User: The target is the archaeal small ribosomal subunit protein eS17: MGNIRQTYIKRVAIDLIRHYPNDFNGDFANNKRKVLELTDLGVPVEGGEYHATYKKLANRIAGYTVRYVKRKRGT
The starting nanobody, numbered sequentially along its chain: QVQLVESGGGLVQPGGRLRLSCAASGFPFIFWPMQWYRQSPGTERELVAAISGIIGRTDYGDSVKGRFTISRDNAKTTVYLEMNSLKPEDTATYYCSAKLSRRRYWGRGTQVTVSS

Expert: Every structure and binding outcome here comes from computation, not experiment.

User: The first design makes I54->N in CDR2. The binder's I54 rests against target V12, T39 and L41, while its backbone hydrogen-bonds to Y8 and D40. Describe its predicted binding compared with the starting nanobody, our incumbent.

Expert: It is predicted to bind far more weakly, and no reliable complex emerges. Polar asparagine probably cannot replace isoleucine against the greasy V12 and L41 side chains.

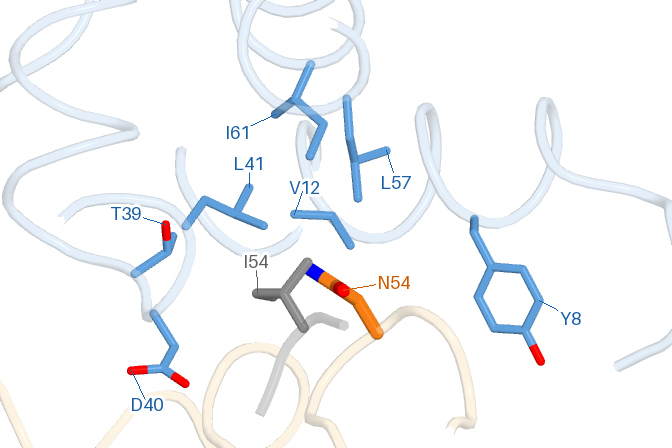
Binder I54->N near target V12, T39 and L41, with the old side chain gray, the new one orange and target residues blue. Each close-up shows one of several predicted models, with close polar atoms joined by dashes; the discussion ignores those that don't recur across predictions.

User: Might F31->Y with R102->T be expected to bind more poorly? In CDR1, F31 contacts target D15, L16, H19, Y20 and T39, and shares a backbone hydrogen bond with D40. In CDR3, R102 touches target P44.

Expert: Yes, much poorer binding is expected. The binder has no dependable placement. Tyrosine's hydroxyl may not fit the site phenylalanine fills, but either mutation could be responsible.

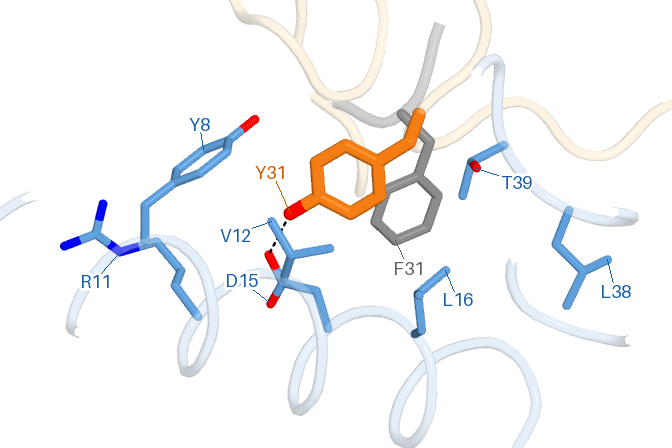
Binder F31->Y near target V12, D15 and L16.

User: My colleague thinks F31->L with R102->I, changing those same contacts, binds more poorly than the incumbent. Is that true?

Expert: Yes, the prediction is plainly weaker. L31 keeps only target L16, and I102 makes no lasting contact, although binder I30 gains target Y8. Leucine probably covers too little of the ring's site, though the arginine's loss may also count.

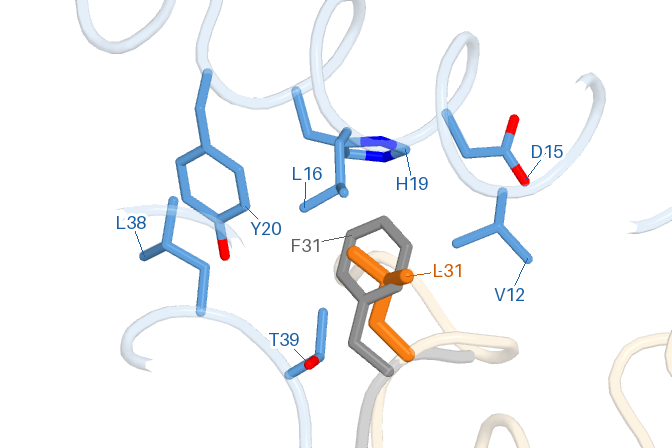
Binder F31->L near target L16, H19 and Y20.

User: Now pair F31->L with G53->A in CDR2, where the glycine backbone hydrogen-bonds to target D40. Is predicted binding tighter or looser than the incumbent's?

Expert: Plainly looser. A53 keeps that bond, but L31 again reaches only target L16. Binder I30 gains target R11, while I54 loses T39. The recurring loss of contacts suggests leucine is the problem, without isolating it.

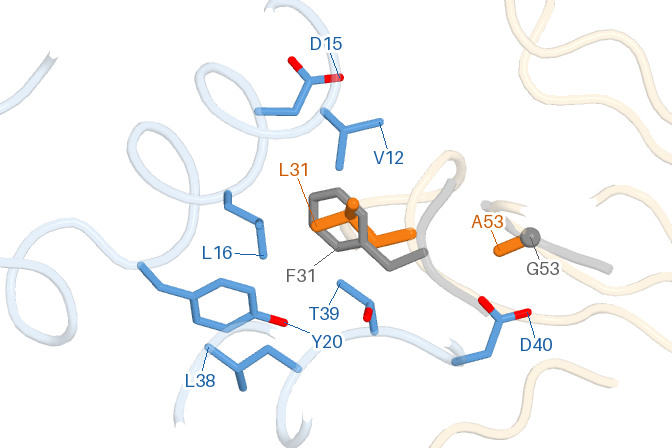
Binder F31->L and G53->A near target L16, T39 and D40.

User: Assess whether W32->H with S101->G makes a better or worse binder. W32 in CDR1 lies against target L38, T39 and D40, and S101 in CDR3 hydrogen-bonds to target Y50.

Expert: A plainly better binder is predicted, and it becomes the incumbent. H32 only grazes target L38 and D40, G101 grazes P44, and binder I55 gains target L57. Smaller residues may let the loops settle better, but the thinner contacts do not explain the gain, and neither mutation can be credited alone.

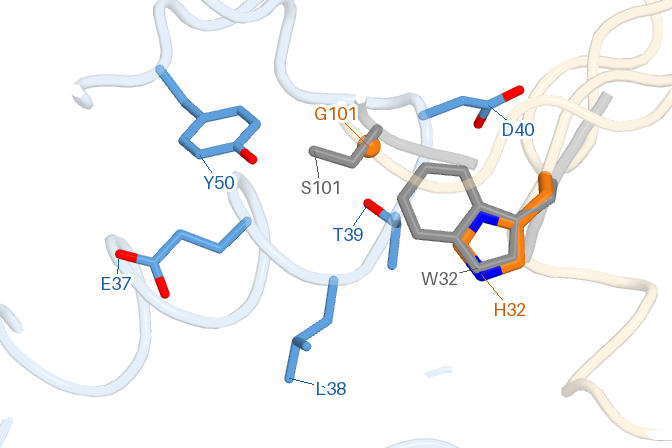
Binder W32->H and S101->G near target L38, D40 and Y50.

User: Describe how F31->V with I55->A compares with the new incumbent. F31 still spans target D15, L16, H19, Y20 and T39, and I55 in CDR2 touches target M1, Y54 and L57.

Expert: Predicted binding is far weaker, with no trustworthy arrangement of the two proteins. Both mutations shrink hydrophobic side chains, so either could leave a gap.

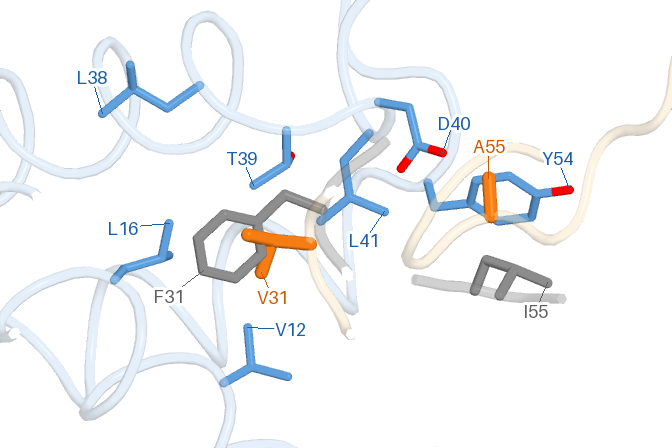
Binder F31->V and I55->A near target L16, L41 and Y54.

User: Might P28->S with F31->Y be expected to bind more poorly? P28 in CDR1 leans on target H19 and Y20, which F31 also touches.

Expert: Yes, binding should be far poorer, and the complex is uncertain. Serine gives up proline's rigidity and nonpolar surface, but tyrosine has already appeared in a similar collapse, so P28's importance remains open.

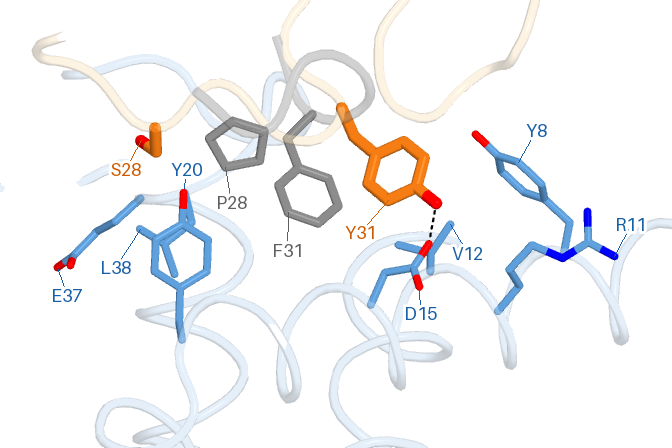
Binder F31->Y and P28->S near target V12, D15 and Y20.

User: My colleague expects F31->V alone, replacing the ring beside target L16, H19 and Y20, to weaken binding. Does the prediction agree?

Expert: It does, by a large margin. No convincing complex forms, probably because valine is too short to span the site. This mutation suffices for a collapse, so the earlier pairing says little about I55->A.

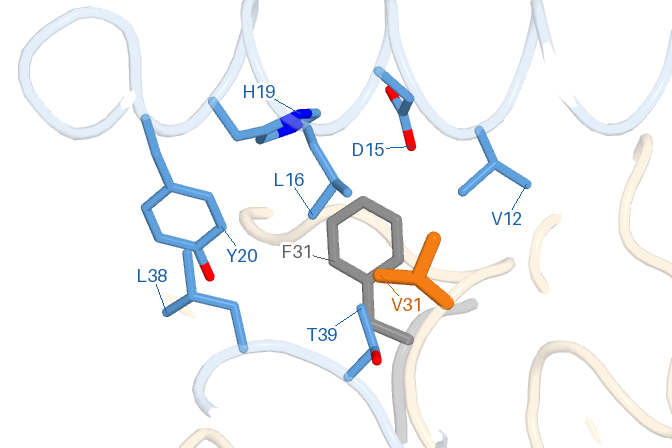
Binder F31->V near target L16, H19 and Y20.

User: Is F31->T with G101->K tighter or looser than the incumbent? The ring in that same site is replaced, along with a glycine that just brushes target P44.

Expert: Far looser in the prediction, with no settled binding position. Threonine is valine-sized and more polar, so it could account for the loss, leaving lysine's effect unknown.

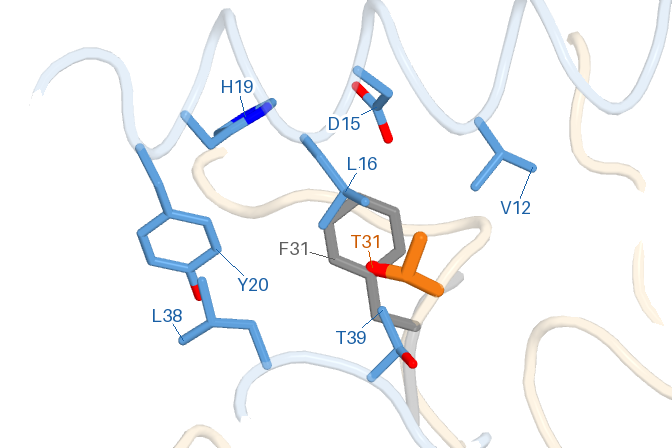
Binder F31->T near target L16, Y20 and T39.

User: Does S52->E make a better or worse binder? This CDR2 serine makes only faint contact with target D40.

Expert: A plainly better one, as modelled, and it becomes the incumbent. E52 lies against target Y54 and hydrogen-bonds to it. The longer side chain probably helps by reaching a tyrosine that serine cannot.

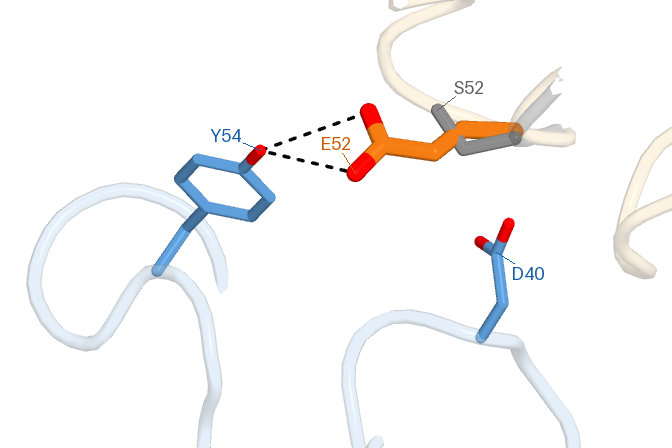
Binder S52->E near target D40 and Y54.

User: Describe how I30->Q with I55->L compares with that incumbent. I30 in CDR1 touches target D15, and I55 sits against target Y54 and L57.

Expert: It is predicted to bind plainly more tightly, and both mutations carry forward. Q30 skims target D15 and H19, L55 keeps Y54 and L57, and binder E52 loses its hydrogen bond. Glutamine may suit its polar neighbours, or leucine may fit better, but the contacts do not settle it.

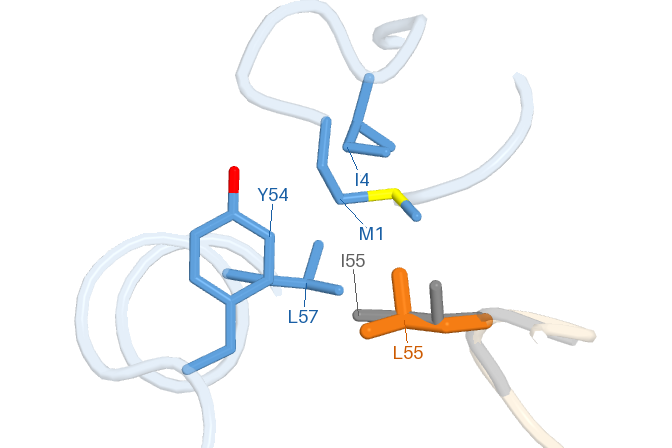
Binder I55->L near target Y54 and L57.

User: Might G53->Y be expected to bind more poorly? The glycine holds target D40 through a backbone hydrogen bond.

Expert: Yes, far poorer binding is expected. Y53 retains that bond, so the contacts offer no explanation. A bulky ring may crowd the interface or strain a loop suited to glycine.

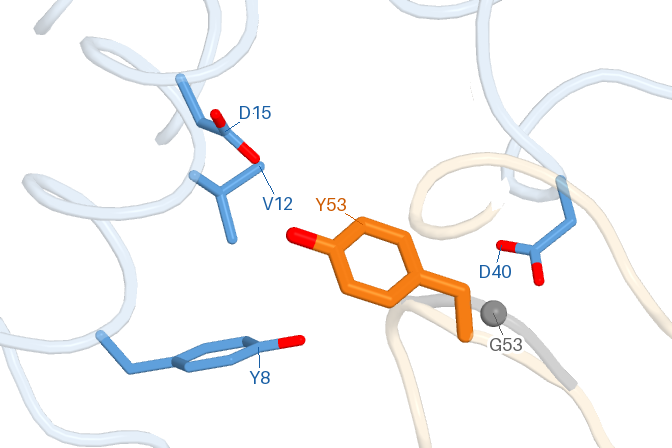
Binder G53->Y near target Y8, V12 and D40.

User: My colleague thinks F31->M binds more poorly than the incumbent, whose F31 still contacts target D15, L16, H19, Y20 and T39. Is that so?

Expert: Yes, much more poorly by prediction. M31 keeps D15, L16, T39 and the backbone bond to D40, and adds V12, while binder H32 hydrogen-bonds to the backbone of target L38. However, H19 and Y20 slip out of M31's reach, suggesting that a flexible chain cannot replace the flat ring. The contacts do not explain why the leucine designs lose less.

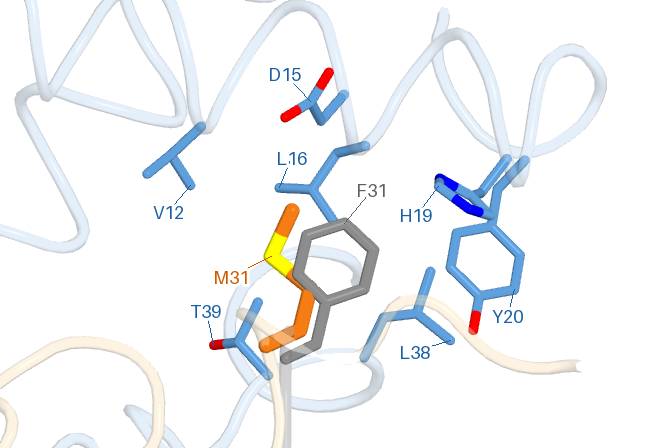
Binder F31->M near target V12, L16, H19 and Y20.

User: Is L55->W tighter or looser than the incumbent? The leucine rests on target Y54 and L57.

Expert: Neither; predicted affinity is about the same, so the incumbent stays. W55 keeps both contacts and adds target R5, and binder E52 again touches and hydrogen-bonds to target Y54. This position seems to have room for bulk without rewarding it.

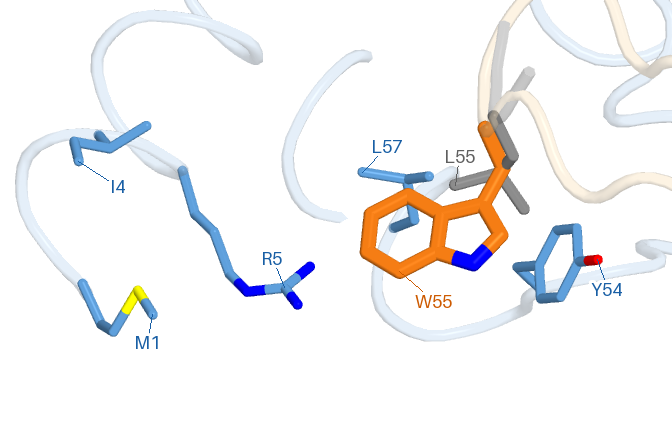
Binder L55->W near target R5, Y54 and L57.

User: Assess Q30->R with F31->K: better or worse? Q30 lightly touches target D15 and H19, next to F31's site around L16 and Y20.

Expert: Far worse, according to the prediction, with no credible complex. Although target D15 offers a negative charge nearby, putting lysine in a largely nonpolar site is probably costly. Arginine's share cannot be separated.

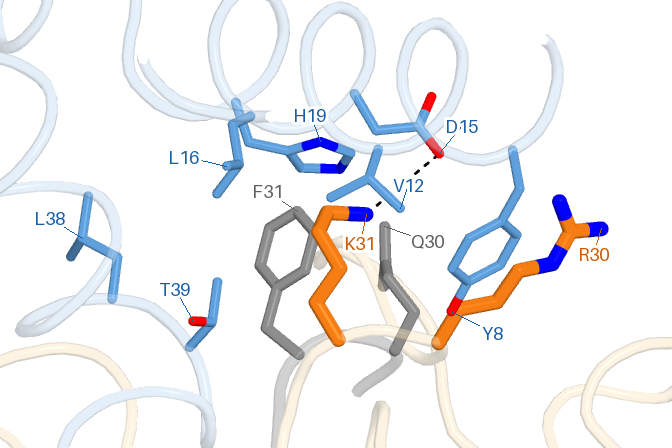
Binder F31->K and Q30->R near target D15, L16 and H19.

User: Describe how F31->Y with P33->H compares with the incumbent. F31 occupies its usual site, and P33 in CDR1 lies against target D40.

Expert: It is expected to bind far more weakly. Y31 touches target V12, D15 and T39 and keeps the backbone bond to D40, but loses L16, H19 and Y20. H33 touches D40 and bonds to it through its backbone, binder H32 bonds to target L38's backbone, and R102 gains target G48. The hydroxyl may displace the ring, which fits all the tyrosine designs, though none tests it alone.

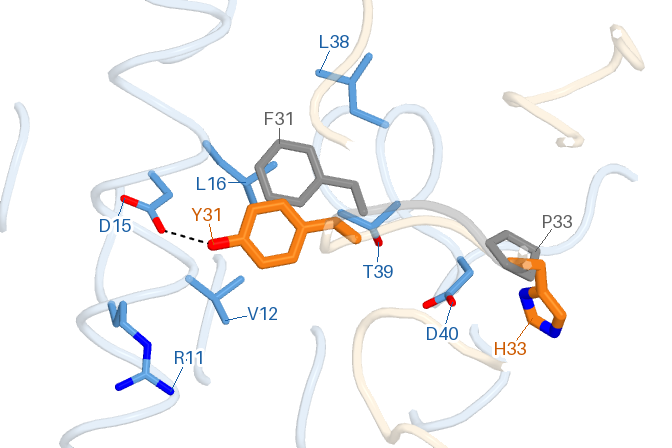
Binder F31->Y and P33->H near target V12, D15 and D40.

User: Which design is best overall?

Expert: The incumbent, carrying I30->Q, W32->H, S52->E, I55->L and S101->G. It has a confidently modelled interface and is predicted to bind far better than the start: QVQLVESGGGLVQPGGRLRLSCAASGFPFQFHPMQWYRQSPGTERELVAAIEGILGRTDYGDSVKGRFTISRDNAKTTVYLEMNSLKPEDTATYYCSAKLGRRRYWGRGTQVTVSS

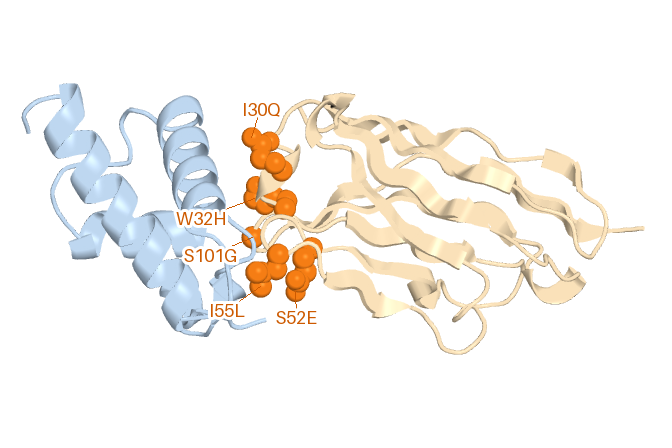
The whole final complex, with the target pale blue, the binder pale orange and side chains that differ from the start as orange spheres.

User: What does this target want from a binder?

Expert: The predictions favor two hydrophobic anchors. Binder F31 spans target D15, L16, H19, Y20 and T39, and every design replacing it fares worse, whether with a smaller, flexible, polar or charged residue. Binder I54 covers target V12, T39 and L41, where asparagine is strongly disfavored. The backbones of binder F31, G53 and I54 all hydrogen-bond to target D40, and position 53 is best left as glycine, certainly not enlarged to tyrosine.

Around this core, the predictions favor glutamate at binder 52 and a hydrophobic residue at 55, against target Y54 and L57, with leucine and tryptophan comparable. H32 with G101, and Q30 with L55, are supported only as pairs. Binder P28 on target H19 and Y20, P33 on D40, R57 on M1, and R102 on P44 and the V45 backbone complete the interface, though none is tested alone. Avoid trading either anchor for extra peripheral contacts, since added hydrogen bonds do not rescue predicted binding in the designs that lose F31.